# Designing a minibinder for a thioesterase domain

The target is a thioesterase domain-containing protein from Actinomycetes.

Target sequence: MTQNIMDAARINLVSVSPTEASATMPVEGNTQPFGVLHGGATALLLETVGSYAAHAHAQLSGCVAVGTELSVSHLRSVRKGTVHAFAQAQHTGKSSAVYVITVRDDTERIIATGRLTCRILEAPAQS

Starting binder: GKSEKEQFRENFDKFAEQSLNFYEKLDKYYKKKGDKEAAKAVDEAKKLFESRVKAMREVLESNS

The two are predicted to dock like this:
């Protein structure tokens, strides 16, 4: 996983563990034409923070994680400031992991919630 | 020199290319092993990633 996607959306990764992860993202630079945070940027934030937790979990067994399903409910619009994403593990298994993610604005109101489902796969041999 | 927006776009395009190559490498690996469940999971992950790329390109265009 590269830093380039985090650079484009300016996602700042705050903490990562196999069971929890958190990140922030500015609204500025990530808006749709009407000036509201773009739902695609919010979905990217959710998937990114969940994927880092899944990666940390997979690394414990030398495996890789791939996100196979993401659901997002967009609950509130936001036009300025910073959004804060928190992923918590719902399941961290040998072959799968599931994270629930909430995204809040600067006043701690939930603006989106989602769930990332990952498969945990044997890592390819380095060829 | 390139503008900041052009550099962000190029960085994103490189990330997208690298990520798609990673999924392709995994796909080939699991298909060669005959692991159909893993190959299916990789295909699902690739489709999810492609949807994310499309959405982010819209974000980059909206903030031009």
């Amino acid at each position: 996983m590269t830093q380039n996607i985090m650079d484009a959306a300016r996602i700042n990764l705050v903490s990562v563990s196999p069971t929890e992860a958190s990140a922030t993202m500015p609204v500025e630079g990530n808006t749709q034409p009407f000036g509201v945070l773009h739902g695609g940027a919010t979905a990217l934030l959710l998937e990114t923070v969940g994927s880092y937790a899944a990666h940390a979990h997979a690394q414990l067994s030398g495996c890789v994680a791939v996100g196979t399903e993401l659901s997002v409910s967009h609950l509130r619009s936001v036009r300025k400031g910073t959004v804060h994403a928190f992923a918590q593990a719902q399941h961290t298994g040998k072959s799968s992991a599931v994270y629930v993610i909430t995204v809040r604005d600067d006043t701690e109101r939930i603006i989106a919630t989602g769930r990332l489902t990952c498969r945990i796969l044997e890592a390819p041999a380095q060829s | 020199g390139k503008s900041e927006k052009e550099q962000f776009r190029e960085n994103f395009d490189k990330f997208a290319e690298q990520s798609l190559n990673f999924y392709e490498k995994l796909d080939k690996y699991y298909k060669k092993k005959g692991d159909k469940e893993a190959a299916k999971a990789v295909d699902e992950a690739k489709k999810l990633f492609e949807s994310r790329v499309k959405a982010m390109r819209e974000v980059l265009e909206s903030n031009s």

Every structure and binding outcome here comes from computation, and none has been measured in an experiment.

## The binder's second helix

The first variant makes A41L and M56V, and predicted binding is sharply reduced. In the parent, both sit on helix 2, with A41 against target R119 and M56 against target A8, A9 and L44. Leucine may crowd the first site, or valine may underfill the second, but the variant has no reliable bound model to check. The starting design remains the parent.

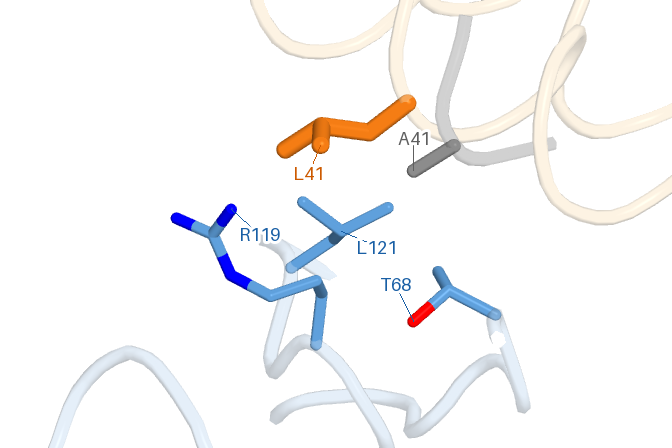
Binder A41L near target T68, R119 and L121, with the old side chain gray, the new one orange and target residues blue. Throughout, dashed lines are the polar contacts of just the one model drawn; only those that persist from model to model count as bonds in the text.

Pairing R52V with M56F improves predicted binding. V52 gives up arginine's salt bridge to target E47 but still touches target L44. F56 keeps methionine's contacts and also reaches target A41. An aromatic ring plausibly fills this nonpolar patch better, though the substitutions are not tested separately. Both are carried forward.

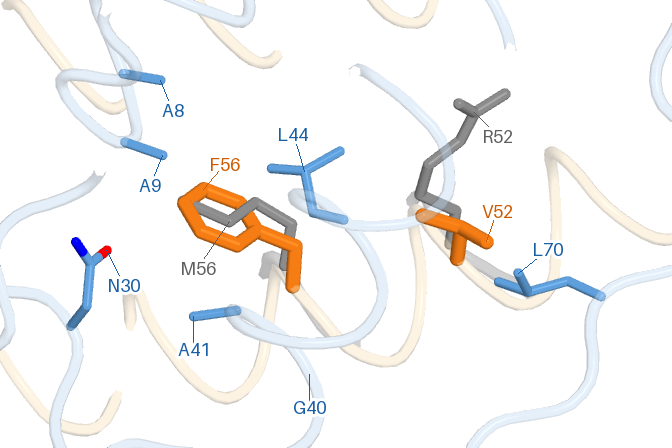
Binder M56F and R52V beside target A8, A9, A41 and L44.

Q18E with A45L is strongly disfavored by the calculation. Q18, on helix 1, only grazes target N4, while A45, on helix 2, rests against the target's strand residue V66. Leucine may be too big there, although no dependable pose emerges to confirm it. Neither substitution is kept.

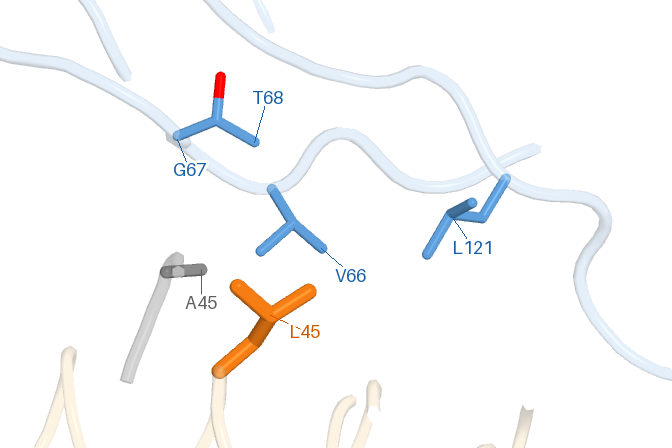
Binder A45L near target V66, G67, T68 and L121.

## Around the target's N-terminal helix

F8R and S62D together improve predicted binding. On helix 1, F8 lies against target D7, A8 and R10. Arginine instead hydrogen-bonds to target N30 and the backbones of A8 and G29, and binder E4 gains a salt bridge to target R10. These bonds may outweigh placing R8 near R10's positive charge. D62, ending helix 2, touches target Q32 and P33 just as serine does. This variant becomes the parent.

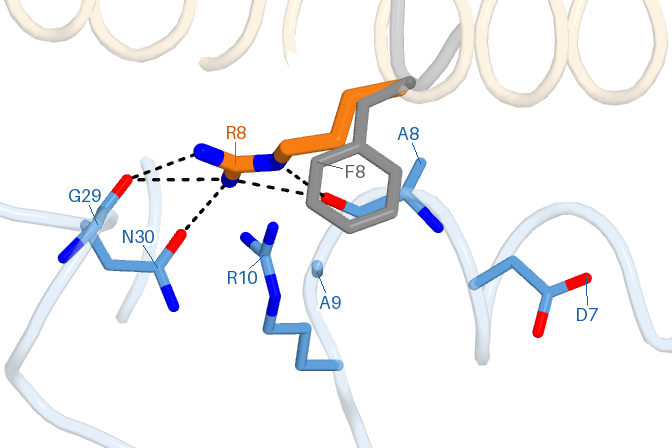
Binder F8R among target D7, A8, R10, G29 and N30.

With R8V and A45N, predicted binding falls steeply. Valine touches only target A8, so arginine's hydrogen bonds disappear, and the salt bridge from binder E4 goes too. N45 keeps its contact with target V66 and adds a hydrogen bond to the G67 backbone, which does not rescue the pair. Either substitution could be responsible, and both are dropped.

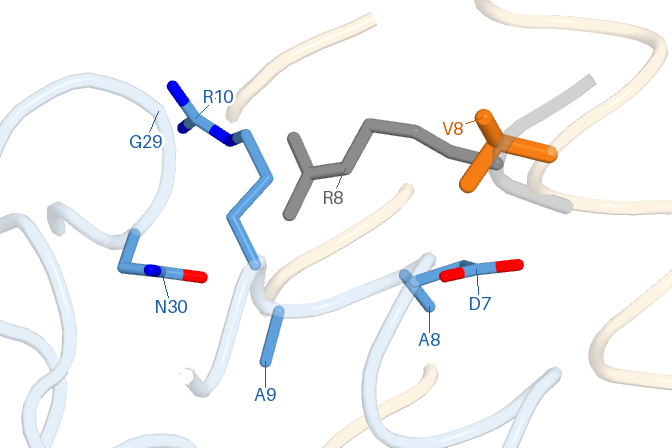
Binder R8V near target A8, R10, G29 and N30.

The calculation also disfavors R8Y with Y29M, though less severely. Tyrosine likewise touches only target A8, and the same polar network is lost. Farther along helix 1, M29 lies against target E122, A123 and P124 but cannot make tyrosine's hydrogen bond to E122. Lost hydrogen bonding at either site could explain the decline, and the parent stands.

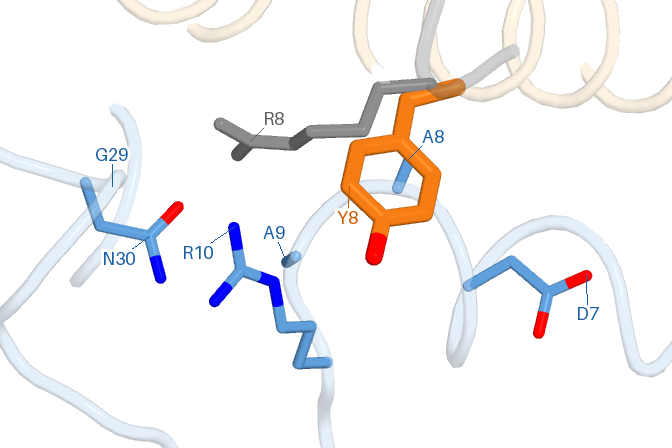
Binder R8Y near target A8, R10, G29 and N30.

Next come F15G and S19R, both on helix 1, and predicted binding is improved. Glycine surrenders most of phenylalanine's packing against target M1, N4 and I5, while binder F49 now meets I5. Where serine has no consistent partner, R19 forms a salt bridge with target E47, the residue R52 once paired with. That bridge is a plausible source of the gain, but removing the ring may also matter. Both substitutions join the parent.

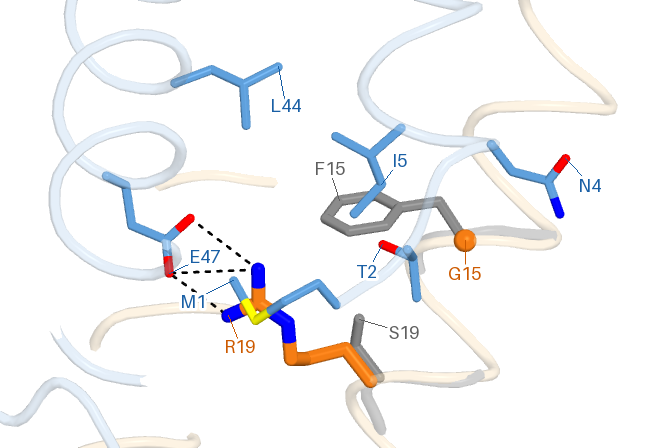
Binder F15G and S19R with target M1, N4, I5 and E47.

## The target's strand and the flanks of helix 1

Combining N11D and E44K leaves predicted binding unchanged. On helix 1, D11 keeps asparagine's contact with target N4 and adds A8, but brings a negative charge near D7. On helix 2, K44 still touches target T68 and gains a salt bridge to E69. The two electrostatic effects might cancel, or both might be small. The parent is retained.

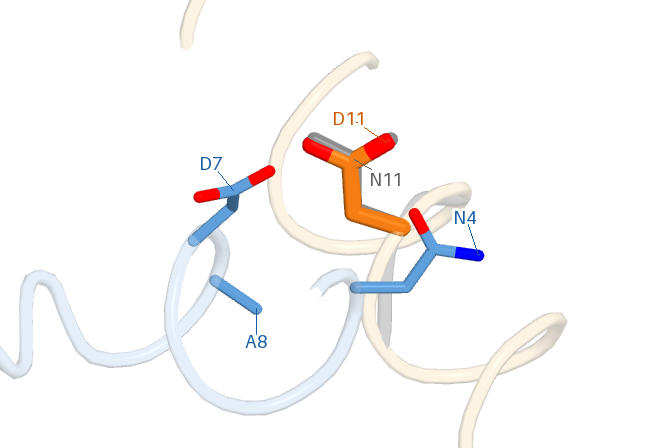
Binder N11D beside target N4, D7 and A8.

Q18A with L48K is neither favored nor disfavored. Alanine loses glutamine's faint contact with target T2 and N4. L48, in the middle of helix 2, lies along target G67 through L70. Lysine's long carbon chain preserves that packing, while the residue adds a salt bridge to target E47 and a hydrogen bond to the G67 backbone. The cost of pulling a charge out of water may offset these bonds. The pair is set aside.

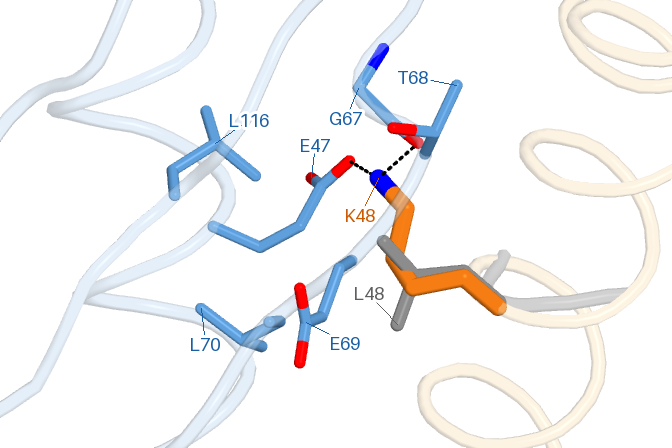
Binder L48K with target E47 and G67 through L70.

Predicted binding holds level with K14E and A16V on helix 1. E14 turns a marginal contact with target N4 into a hydrogen bond, and binder E58 picks up another with target H38. V16, like alanine, only brushes target I5. Both positions appear peripheral, and neither substitution is adopted.

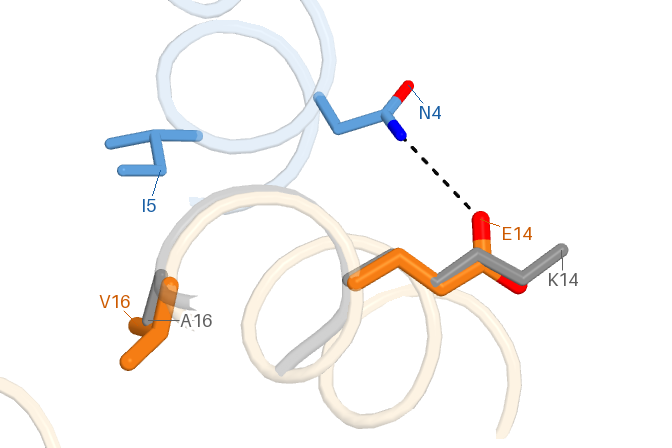
Binder K14E and A16V near target N4 and I5.

Bringing E44K and L48K together makes no appreciable difference to predicted binding. The lysines retain the old packing and form salt bridges with target E69 and E47, respectively. Because N11D is absent, its repulsion cannot be hiding a benefit this time. The parent keeps E44 and L48.

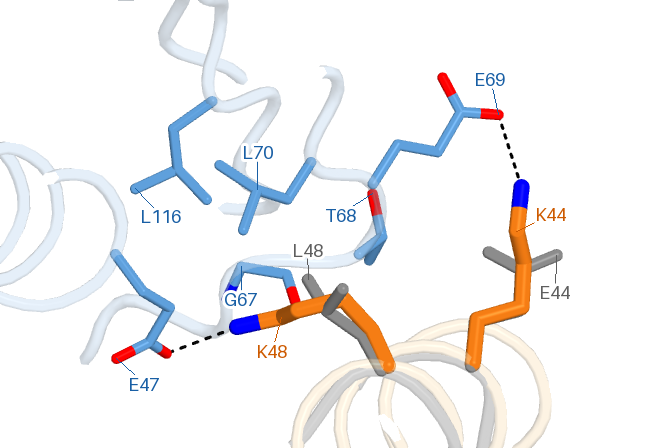
Binder E44K and L48K along target E47, T68, E69 and L70.

For F22Y with L48K, predicted binding is again unchanged. F22, on helix 1, sits against target V64. The more polar tyrosine scarcely reaches that valine, and binder L26 loses contact with it too. K48 repeats its bonds to target E47 and G67. The looser packing seems tolerated, but the parent stays.

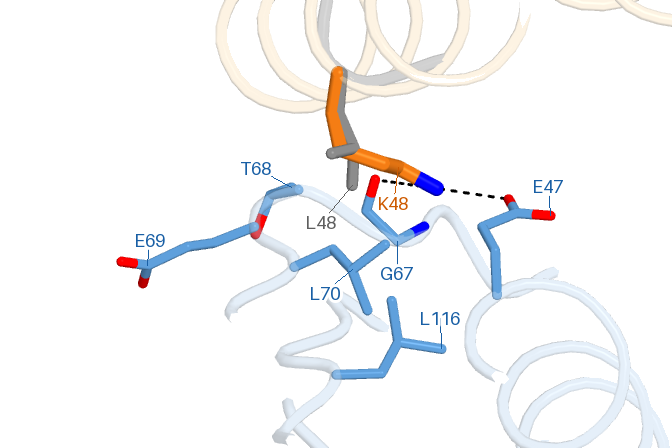
Binder L48K beside target E47 and the strand from G67 to L70.

The calculation is indifferent to N11D with Q18A. D11 again sits near the like charge of target D7, now without asparagine's packing on N4, while A18 touches target M1. With no new salt bridge to compensate, the result suggests that this repulsion costs little. Neither substitution is carried forward.

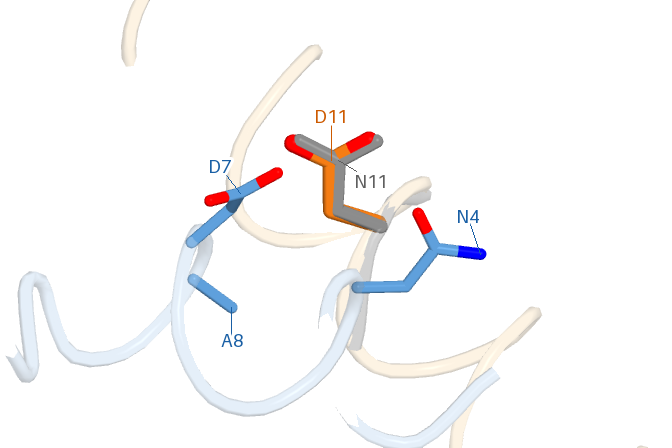
Binder N11D near target N4, D7 and A8.

## Packing along helix 2

A45F with V59L greatly reduces predicted binding. F45 touches target G67 as well as V66. V59 nestles against target N30, H38, G40 and A41, and leucine keeps all but G40. Elsewhere, binder F22 and L26 leave target V64, and binder N63 loses its hydrogen bond to the target G29 backbone. Added bulk at either site may shift the binder out of place. The variant is discarded.

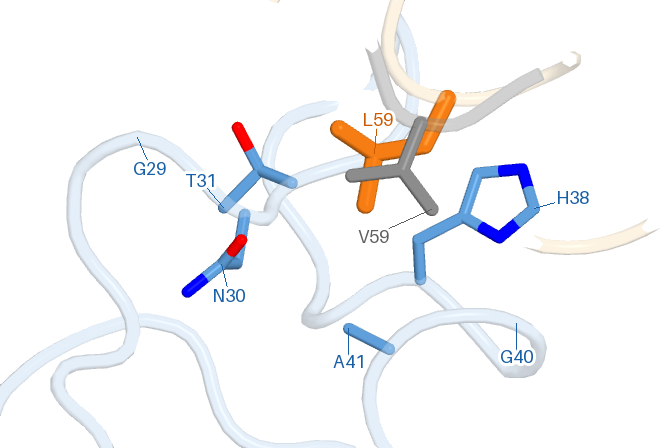
Binder V59L among target N30, H38, G40 and A41.

## Charges facing target N4, E47 and E69

K14E plus E44K gives about the same predicted binding as the parent. E14 again hydrogen-bonds to target N4, and K44 again pairs with target E69. Water may compete well for both interactions, leaving little net gain, and the parent is kept.

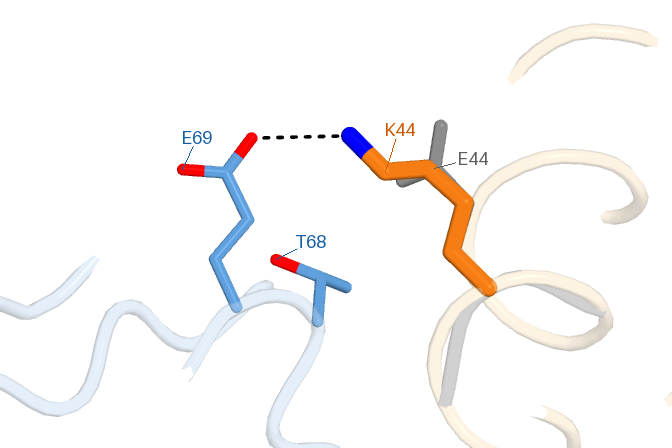
Binder E44K beside target T68 and E69.

With K14H and R19K, predicted binding stays level. Histidine, like the lysine it replaces, only skims target N4. K19 preserves the salt bridge to target E47, suggesting that either positive side chain can serve. The binder's contacts from F22 and L26 to target V64, and from L48 to G67, lapse without evident cost. The parent is unchanged.

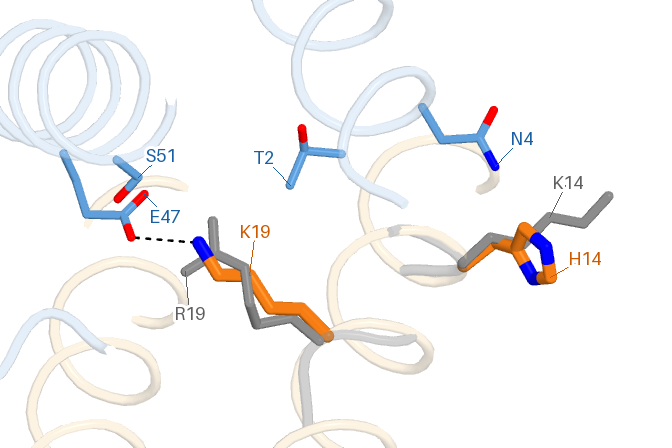
Binder R19K and K14H near target T2, N4, E47 and S51.

## The assembled interface

The best design carries F8R, F15G, S19R, R52V, M56F and S62D. Its interface is modelled with confidence, and its predicted binding is much improved over the start.

Final binder: GKSEKEQRRENFDKGAEQRLNFYEKLDKYYKKKGDKEAAKAVDEAKKLFESVVKAFREVLEDNS

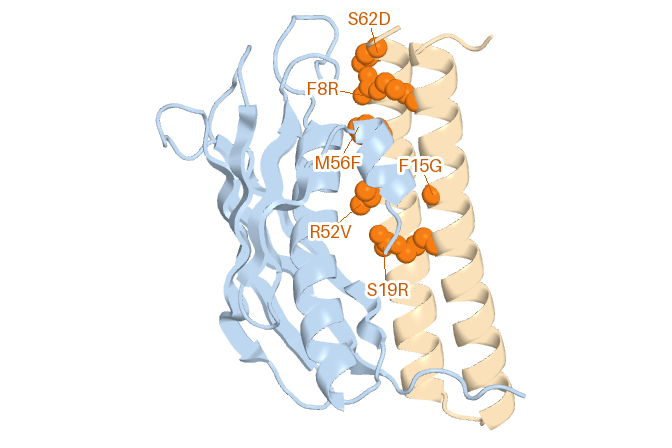
The final complex, with the target pale blue, the binder pale orange and the side chains that differ from the start as orange spheres.

## What the predictions favor against this target

The predictions favor a nonpolar core on helix 2, with binder F56 against target A8, A9, A41 and L44, V52 beside target L44, and F49 joining F12 on target I5. Around it, they favor arginine at binder position 8, bonding to target A8, G29 and N30, and a positive residue at 19 facing target E47, with glycine accepted at 15. Binder N63 holds the target's G29–T31 loop, while Y29, Y30 and K33 meet the target's L121–P124 stretch. Substitutions always came in pairs, so these individual roles are inferences.

The clearest thing to avoid is enlarging binder A45 against target V66: leucine, asparagine and phenylalanine all appear in strongly disfavored variants. Leucine at binder 41 or 59 and valine at 56 also warrant caution, on thinner evidence, as does replacing R8 or Y29. New salt bridges or hydrogen bonds from binder positions 14, 44 and 48 look attractive in the models but bring no predicted gain.